# Mutating a minibinder against a Pseudomonas fimbrial subunit

The target was the CS1 type fimbrial major subunit from Pseudomonas.

Target sequence: MTHRVNHMIKQCILGTLMATAVLASVGAWAAREEHTFEVSLTIPSRPFYIIPAEPDWIHRTQRLAWDYPRATLGGLEKNFDLRHDSGAIEARLGSDPYLENGRPGEVIELQVTFNAVELSSHITPRQVLSQEEAAAGKRVALKISPVEPAGGYRSGDYSGNVVLLFNARAPGVE

Starting binder: DDDEDEDDEDEDEDEDFFSLIRLENPANGRAWYLLFVDMPGNLDGDDDDGEESRARMRAIRERRRAEMLRVLEEQIRALAER

The predicted pose of the binder on its target:
């Protein structure tokens, strides 16, 4: 099973490489332009990026802390630096966010905000940085907060993940 | 922490590291980012570490990976169509 999942991941990566290779044969032309731009002092920077403000946490599992005296589950807050030269940045979730312990009905829903904007899995993304903020660059917080279930938390090991999708809004496209 | 390493890590290295992925269309430079945050927790300190609990957690992890792959494939396909 683990080997099968790794095989599936490798096939997705191969699909990306094939799509990139098709676009990269067109991109041989783009590579020439990149060299041309690097000769000039106005080399274009990466126009849209998102990076974690602190390195390396993003590759580790993120344990939420259990507060024994209050019987509450803590959240996660991490900072990111975002920039986009020519448009707003928008985001949504790729799936509904929750933790589960594998028993029926025992889930912990999660609330996810990015730059104080609550995100959902609805296909229409929400703006998380305006064009002005994105052009200046901004450090903002991702917050993931458990929502206490009716009747309180049930004990046990829980697991889940949060999937965020970010893209840059083109000017005038909306 | 010392390992005998055997277990090796060759297989583990693929499992955990699709955390922040940039997809880019090389023809126009448009890019999407996907961020995956893996979030285990243990409530109340009970360690239900029996075979059934381990099987439940393994099943959850497998479903999570399948969902991650599906989302990634959808975004790759959407990018390739532009």
């Amino acid at each position: 099973m683990t080997h099968r999942v790794n095989h599936m991941i490798k096939q997705c990566i191969l699909g990306t490489l094939m799509a990139t290779a098709v676009l990269a044969s067109v991109g041989a032309w783009a590579a020439r332009e990149e060299h041309t731009f690097e000769v000039s002092l106005t080399i274009p920077s990466r126009p849209f990026y998102i990076i974690p403000a602190e390195p390396d946490w993003i590759h580790r599992t993120q344990r939420l802390a259990w507060d024994y005296p209050r019987a509450t589950l803590g959240g996660l807050e991490k900072n990111f630096d975002l920039r986009h030269d020519s448009g707003a940045i928008e985001a949504r979730l790729g799936s509904d966010p929750y933790l589960e312990n594998g028993r029926p009905g025992e889930v912990i829903e999660l609330q996810v905000t990015f730059n104080a904007v609550e995100l959902s899995s609805h296909i229409t993304p929400r703006q998380v940085l305006s064009q002005e903020e994105a052009a200046a660059g901004k450090r903002v917080a991702l917050k993931i907060s458990p929502v206490e279930p009716a009747g309180g938390y049930r004990s046990g090991d829980y697991s889940g993940n949060v999937v965020l999708l970010f893209n840059a809004r083109a000017p005038g496209v909306e | 922490d010392d390992d005998e390493d055997e277990d090796d890590e060759d297989e583990d290295e693929d499992e955990d590291f699709f955390s922040l992925i940039r997809l880019e269309n090389p023809a126009n430079g448009r890019a999407w980012y996907l961020l995956f945050v893996d979030m285990p927790g243990n409530l109340d300190g009970d360690d239900d570490d029996g075979e059934e609990s381990r099987a439940r957690m393994r099943a959850i992890r497998e479903r999570r990976r399948a969902e991650m792959l599906r989302v990634l494939e959808e975004q790759i396909r959407a990018l390739a169509e532009r």

The structures and outcomes described here are a model's predictions, plausible but never verified by measurement.

## Trial 1: F36P

F36P was predicted to reduce affinity. In the binder's second strand, Phe36 had rested against the target's Val163. Pro36 instead met the target's Thr61 and paired with its Gln62, previously the backbone partner of binder Asp38. Proline lacks an amide hydrogen and fits poorly within a β-strand, so it probably pushed the strand out of register.

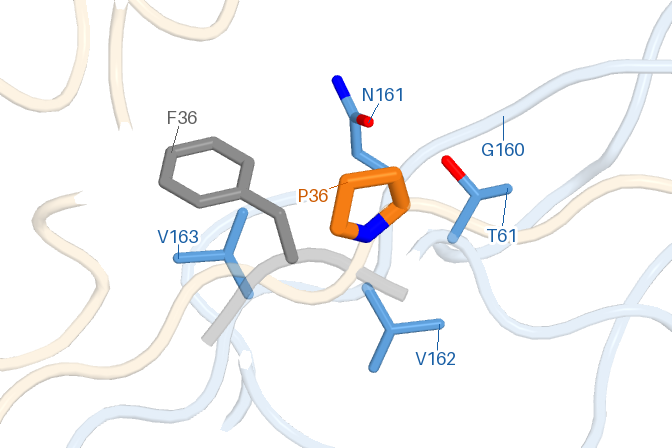
F36P near target Thr61 and Val163, with the old side chain gray, the new one orange and target residues blue. Throughout, dashed lines are the polar contacts of just the one model drawn; a bond that most other predictions lack is treated as absent in the text.

## Trial 2: R22E

With R22E, the binder's predicted hold on the target loosened. Arg22, in the first strand, had leaned on the target's Arg46 and hydrogen-bonded to the backbone of its Phe48. Glutamate removed the pairing of like charges but found no lasting partner, and the binder shifted. Arginine's reach and hydrogen bond apparently outweighed the repulsion.

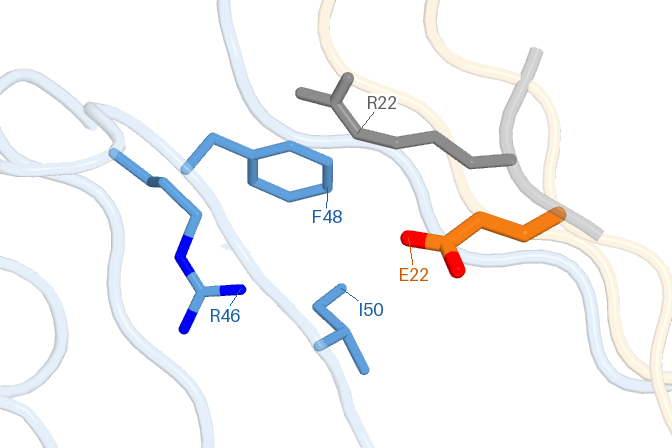
R22E beside target Arg46, Phe48 and Ile50.

## Trial 3: R30V

The computed verdict on R30V was affinity-neutral. Neither arginine nor valine at this position, early in the second strand, engaged the target consistently, which may explain why losing the charge mattered little.

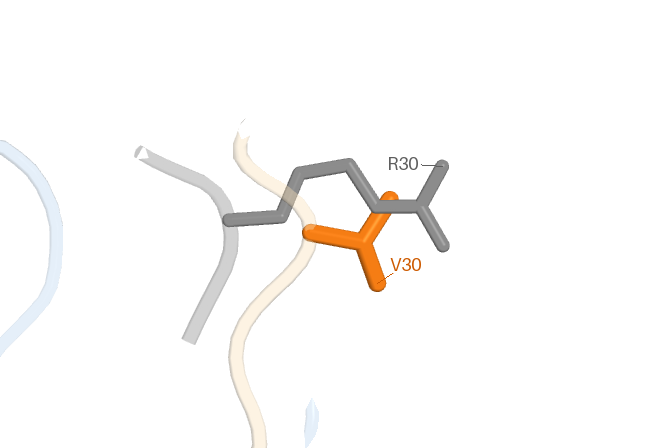
R30V, with no target residue close enough to draw.

## Trial 4: S53E

According to the prediction, the S53E variant bound about as well as the running best. Ser53, in the second helix, had only grazed the target's Asp157. Glutamate brought a negative charge near that aspartate, a mismatch perhaps softened by the side chain's flexibility.

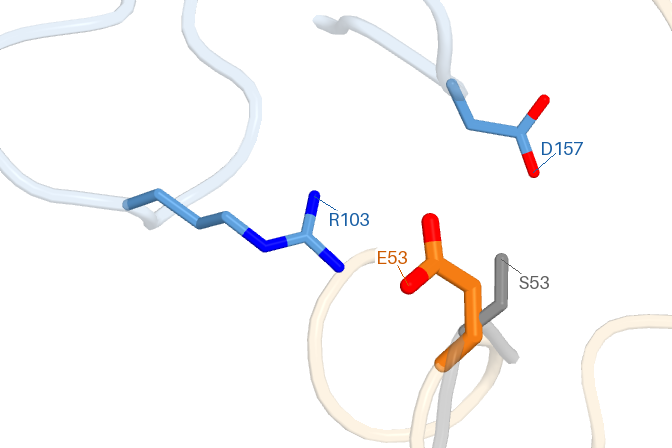
S53E near target Arg103 and Asp157.

## Trial 5: L35V

The L35V mutant was classed as lowering predicted affinity. Leu35, in the second strand, had nestled against the target's Phe80 and Leu164, pairing with the latter's backbone. Val35 touched target Trp57 and paired with target Val162, formerly the partner of binder Val37. The strand seems to have slipped by two residues, possibly because valine was too small to anchor it in that hydrophobic pocket.

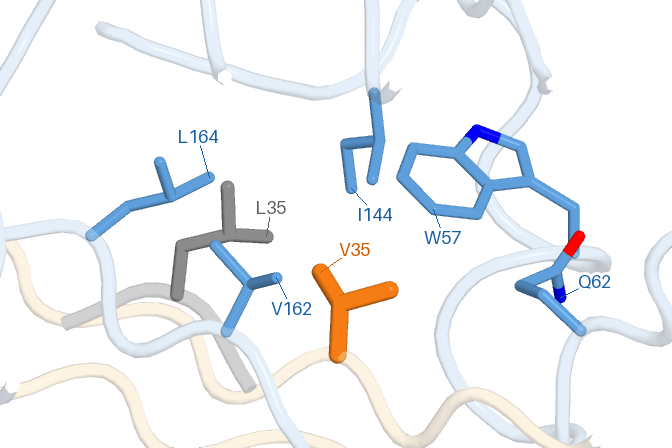
L35V near target Trp57, Val162 and Leu164, with the old binder laid onto the new pose.

## Trial 6: E11D and S19R

With E11D and S19R, the modelled grip was essentially unchanged. Position 11, in the first helix, had no regular target partner with either acid. In a binder loop, Ser19 had brushed the target's Ile58, whereas Arg19 settled on nothing. Binder Leu20 also lost touch with that isoleucine, at no evident cost.

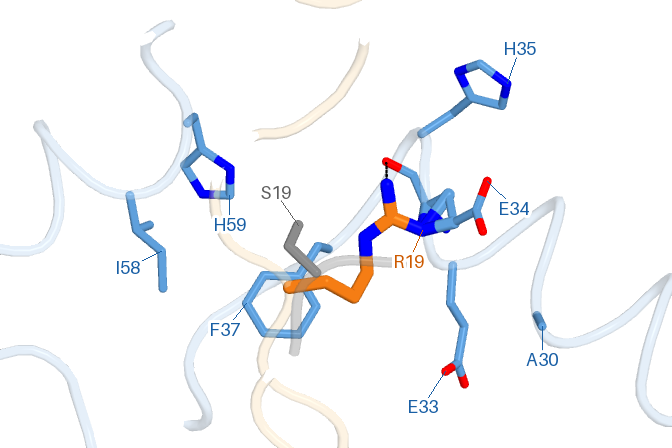
S19R with nearby target residues including Glu33, Glu34, Ile58 and His59.

## Trial 7: L69F

L69F earned a prediction of no real change in affinity. Neither leucine nor the larger phenylalanine made lasting target contact from this spot in the second helix. The pose moved and binder Val71 reached the target's Leu165, without apparent benefit.

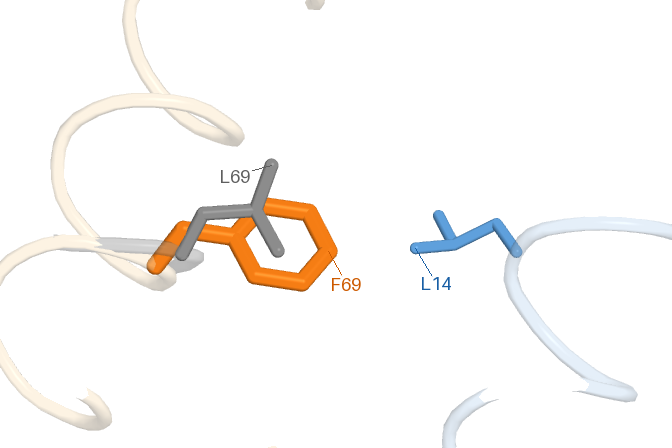
L69F near target Leu14, with the old binder laid onto the new pose.

## Trial 8: I60M and R65Q

The variant carrying I60M and R65Q was predicted to bind worse than the running best. In the second helix, Met60 kept isoleucine's contacts with target Glu100, Asn101 and Gly102, while position 65 had no stable partner before or after. Elsewhere, binder Leu20, Met39 and Pro40 lost their respective contacts with target Ile58, Leu110 and Thr61. Those losses may explain the decline, but neither mutation can be singled out.

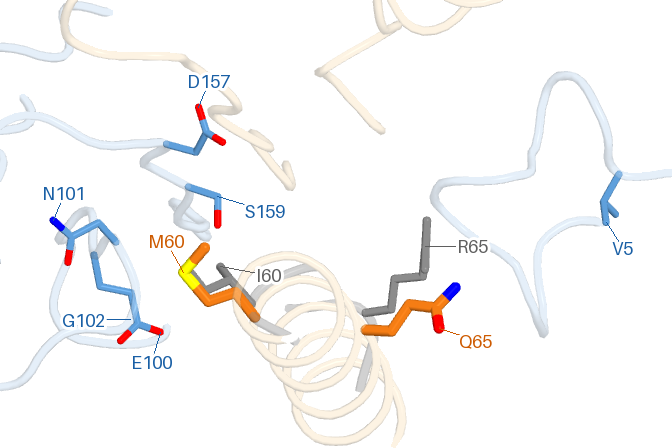
I60M and R65Q with target residues including Glu100, Asn101 and Gly102.

## Trial 9: S19R and D44P

The model classed S19R with D44P as affinity-enhancing. Both lay in binder loops, and Arg19 again lacked a consistent partner. Asp44 had touched the target's Ser155, whereas Pro44 lay against its Trp66 and Tyr68, aromatic side chains that suit proline's nonpolar ring. Binder Met39 also reached target Leu76, and binder Pro40 gained a backbone hydrogen bond with target Leu64.

The contacts make proline a plausible contributor, though it was never tried alone. Both mutations were carried forward, and this variant replaced the starting design as the running best.

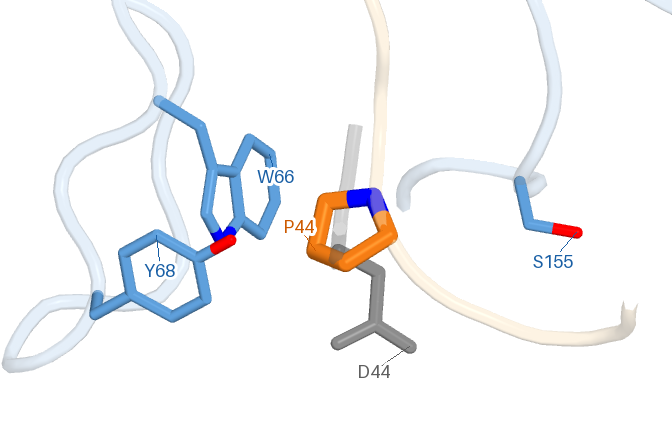
D44P beside target Trp66, Tyr68 and Ser155.

## Trial 10: L35I

With L35I, the expected hold on the target stayed about the same. Ile35 preserved leucine's contacts with target Phe80 and Leu164, including the backbone pairing, and also touched target Phe166. Isoleucine branches like valine but matches leucine in size, suggesting that valine's problem had been too little bulk.

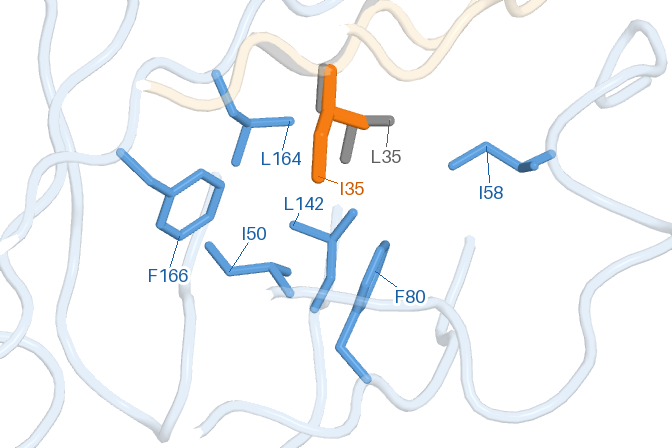
L35I among target Phe80, Leu164 and Phe166.

## Trial 11: G29N and P40A

The computed verdict on G29N with P40A was improved affinity. Position 29, early in the second strand, stayed without a regular target partner. Farther along, Pro40 had touched target Thr61 and Arg63 and paired with the backbone of target Leu64. Ala40 gave up that packing but kept the pairing and added a backbone hydrogen bond with target Gln62.

Alanine has the amide hydrogen that proline lacks, which offers a likely explanation, although the mutations were not separated. Both joined the running best.

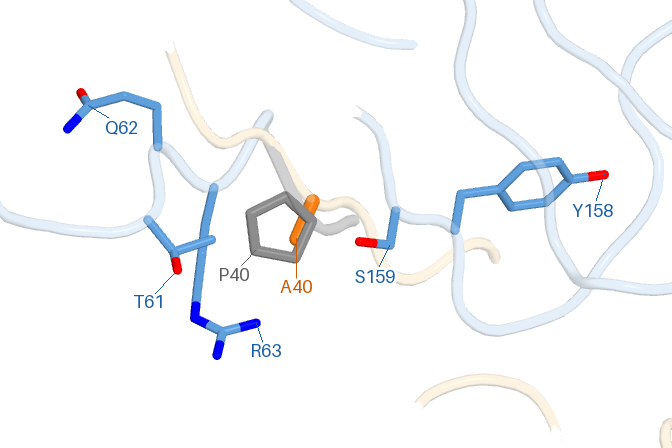
P40A near target Thr61, Gln62 and Arg63.

## Trial 12: W32M

According to the prediction, the W32M variant bound better than the running best. In the second strand, Trp32 had rested on the target's polar Asn167. Met32 lay against the target's Leu165 instead, and the pose adjusted. A flexible, nonpolar side chain beside a leucine was probably the better match. W32M was carried forward.

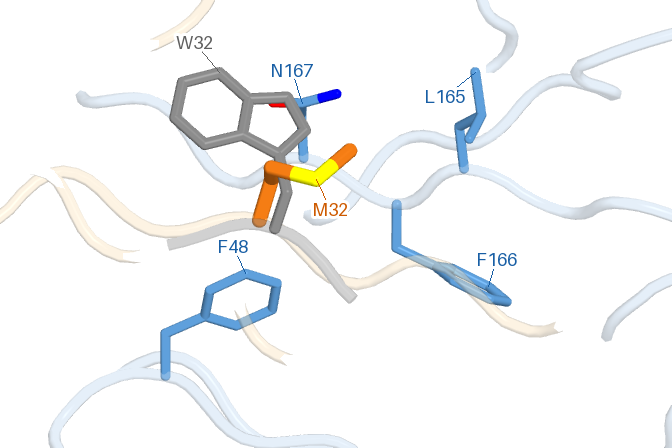
W32M near target Leu165 and Asn167, with the old binder laid onto the new pose.

## Trial 13: E11D

On its own, E11D was classed as neutral for predicted affinity. It shortened a side chain in the first helix while keeping the charge, and neither version held on to any target residue.

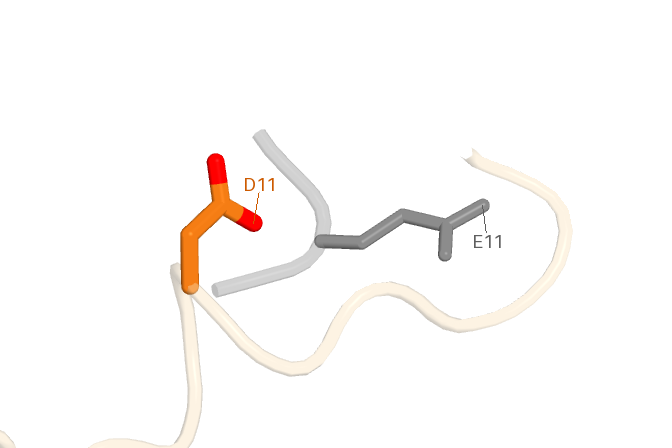
E11D, with the old binder laid onto the new pose and no target residue near enough to draw.

## Trial 14: E11D and V71I

With E11D and V71I, the modelled hold neither tightened nor loosened appreciably. Binder Asp11 again went unpartnered. In the second helix, Val71 had skimmed target Gly94, Val163 and Leu165, and the larger Ile71 made firmer contact with that valine. The extra packing was apparently too modest to matter.

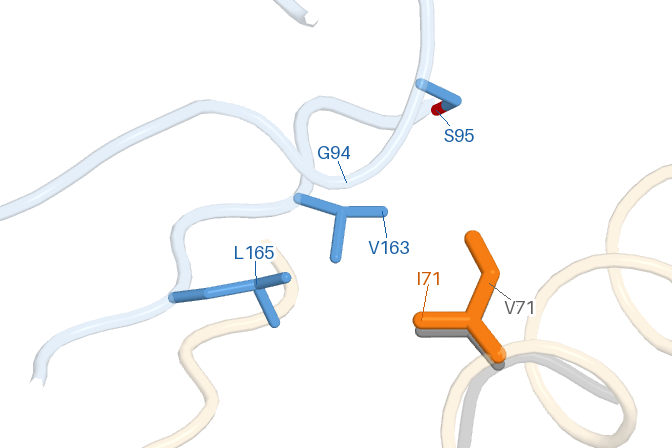
V71I near target Gly94, Ser95, Val163 and Leu165.

## Trial 15: L35I

Tried on the updated running best, L35I was labelled affinity-neutral by the model. Ile35 lost leucine's contact with target Ile58 but stayed against target Phe80, Leu164 and Phe166, with its backbone pairing intact. The pocket again seemed to accept either shape.

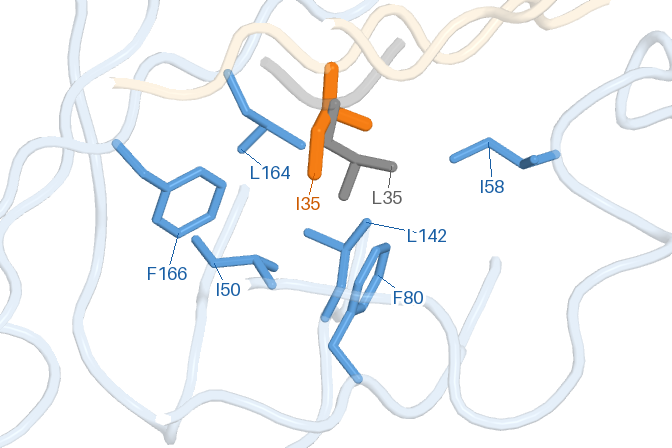
L35I among target Ile58, Phe80, Leu164 and Phe166.

## Trial 16: L35I and F36P

The variant combining L35I and F36P was predicted to bind far worse than the running best. Binder residue 35 left target Phe80 and Phe166 for Trp57, and its backbone partner changed from Leu164 to Val162. Binder residue 36 left target Val163 for Thr61 and Gln62. Since L35I alone had just been tolerated, proline was the likely cause, apparently through the same slip in register as in trial 1.

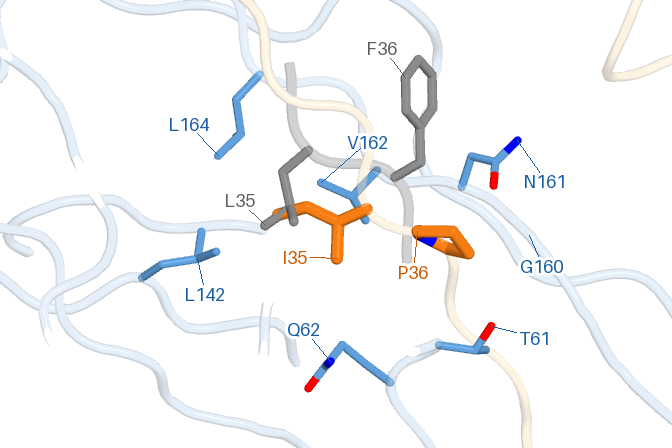
L35I and F36P near target Thr61, Gln62, Val162 and Leu164, with the old binder laid onto the new pose.

## Trial 17: Y33I and D38K

The Y33I and D38K mutant came out neutral in predicted affinity. In the second strand, Ile33 retained tyrosine's contacts with target Phe48, Tyr49, Ile50 and Phe166. Lys38 lost aspartate's hydrogen bond to target Thr61 but still lay against it. Both positions kept their backbone pairing, which may be why such different side chains were accepted. New hydrogen bonds from binder Arg19 to the target's backbone may also have offset packing lost elsewhere.

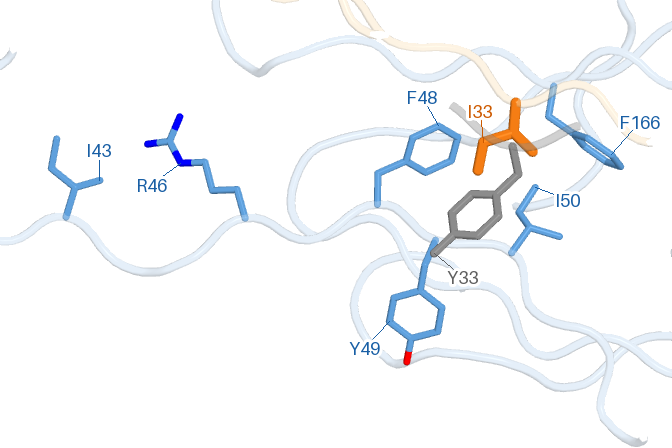
Y33I beside target Phe48, Tyr49, Ile50 and Phe166.

## Trial 18: A27L

With A27L, the binder's predicted grip remained much as before. This loop position formed no persistent target contact with either residue, so the added hydrophobic surface seems to have gone unused.

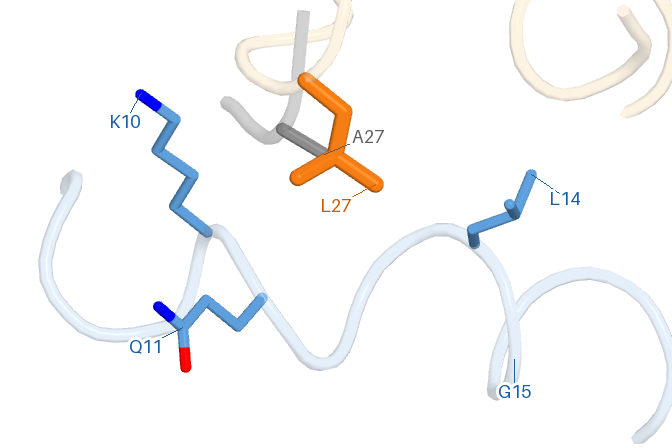
A27L near target Lys10, Gln11, Leu14 and Gly15.

## What this target wants from a binder

The overall best design came from trial 12. It carried S19R, G29N, W32M, P40A and D44P, and was predicted to bind far better than the start, with a confidently modelled interface.

Final binder: DDDEDEDDEDEDEDEDFFRLIRLENPANNRAMYLLFVDMAGNLPGDDDDGEESRARMRAIRERRRAEMLRVLEEQIRALAER

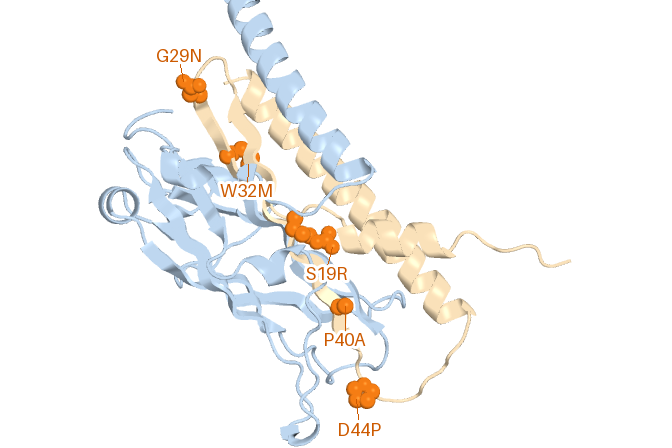
The final complex, with the target pale blue, the binder pale orange and side chains that differ from the start as orange spheres.

Above all, the predictions favor an extended binder strand that pairs with the target's backbone from Gly156 to Phe166 on one side and at Gln62 and Leu64 on the other. Hydrophobic side chains at binder positions 33, 35, 37, 39 and 43 filled the groove along it. Position 33 accepted tyrosine or isoleucine, and position 35 leucine or isoleucine.

Around that core, the predictions favor methionine over tryptophan at binder position 32. They also favor designs with alanine at 40, free to donate a backbone hydrogen bond, and proline at 44, against target Trp66 and Tyr68, though each arrived with a second mutation. The binder's second helix added another surface, with Ile60 against target residues 100 to 102, and Arg63 and Arg64 forming salt bridges with target Glu100.

The binder changes that the predictions disfavor are proline at 36, valine at 35, glutamate in place of Arg22, and I60M together with R65Q. Mutations confined to positions without lasting target contact made little predicted difference.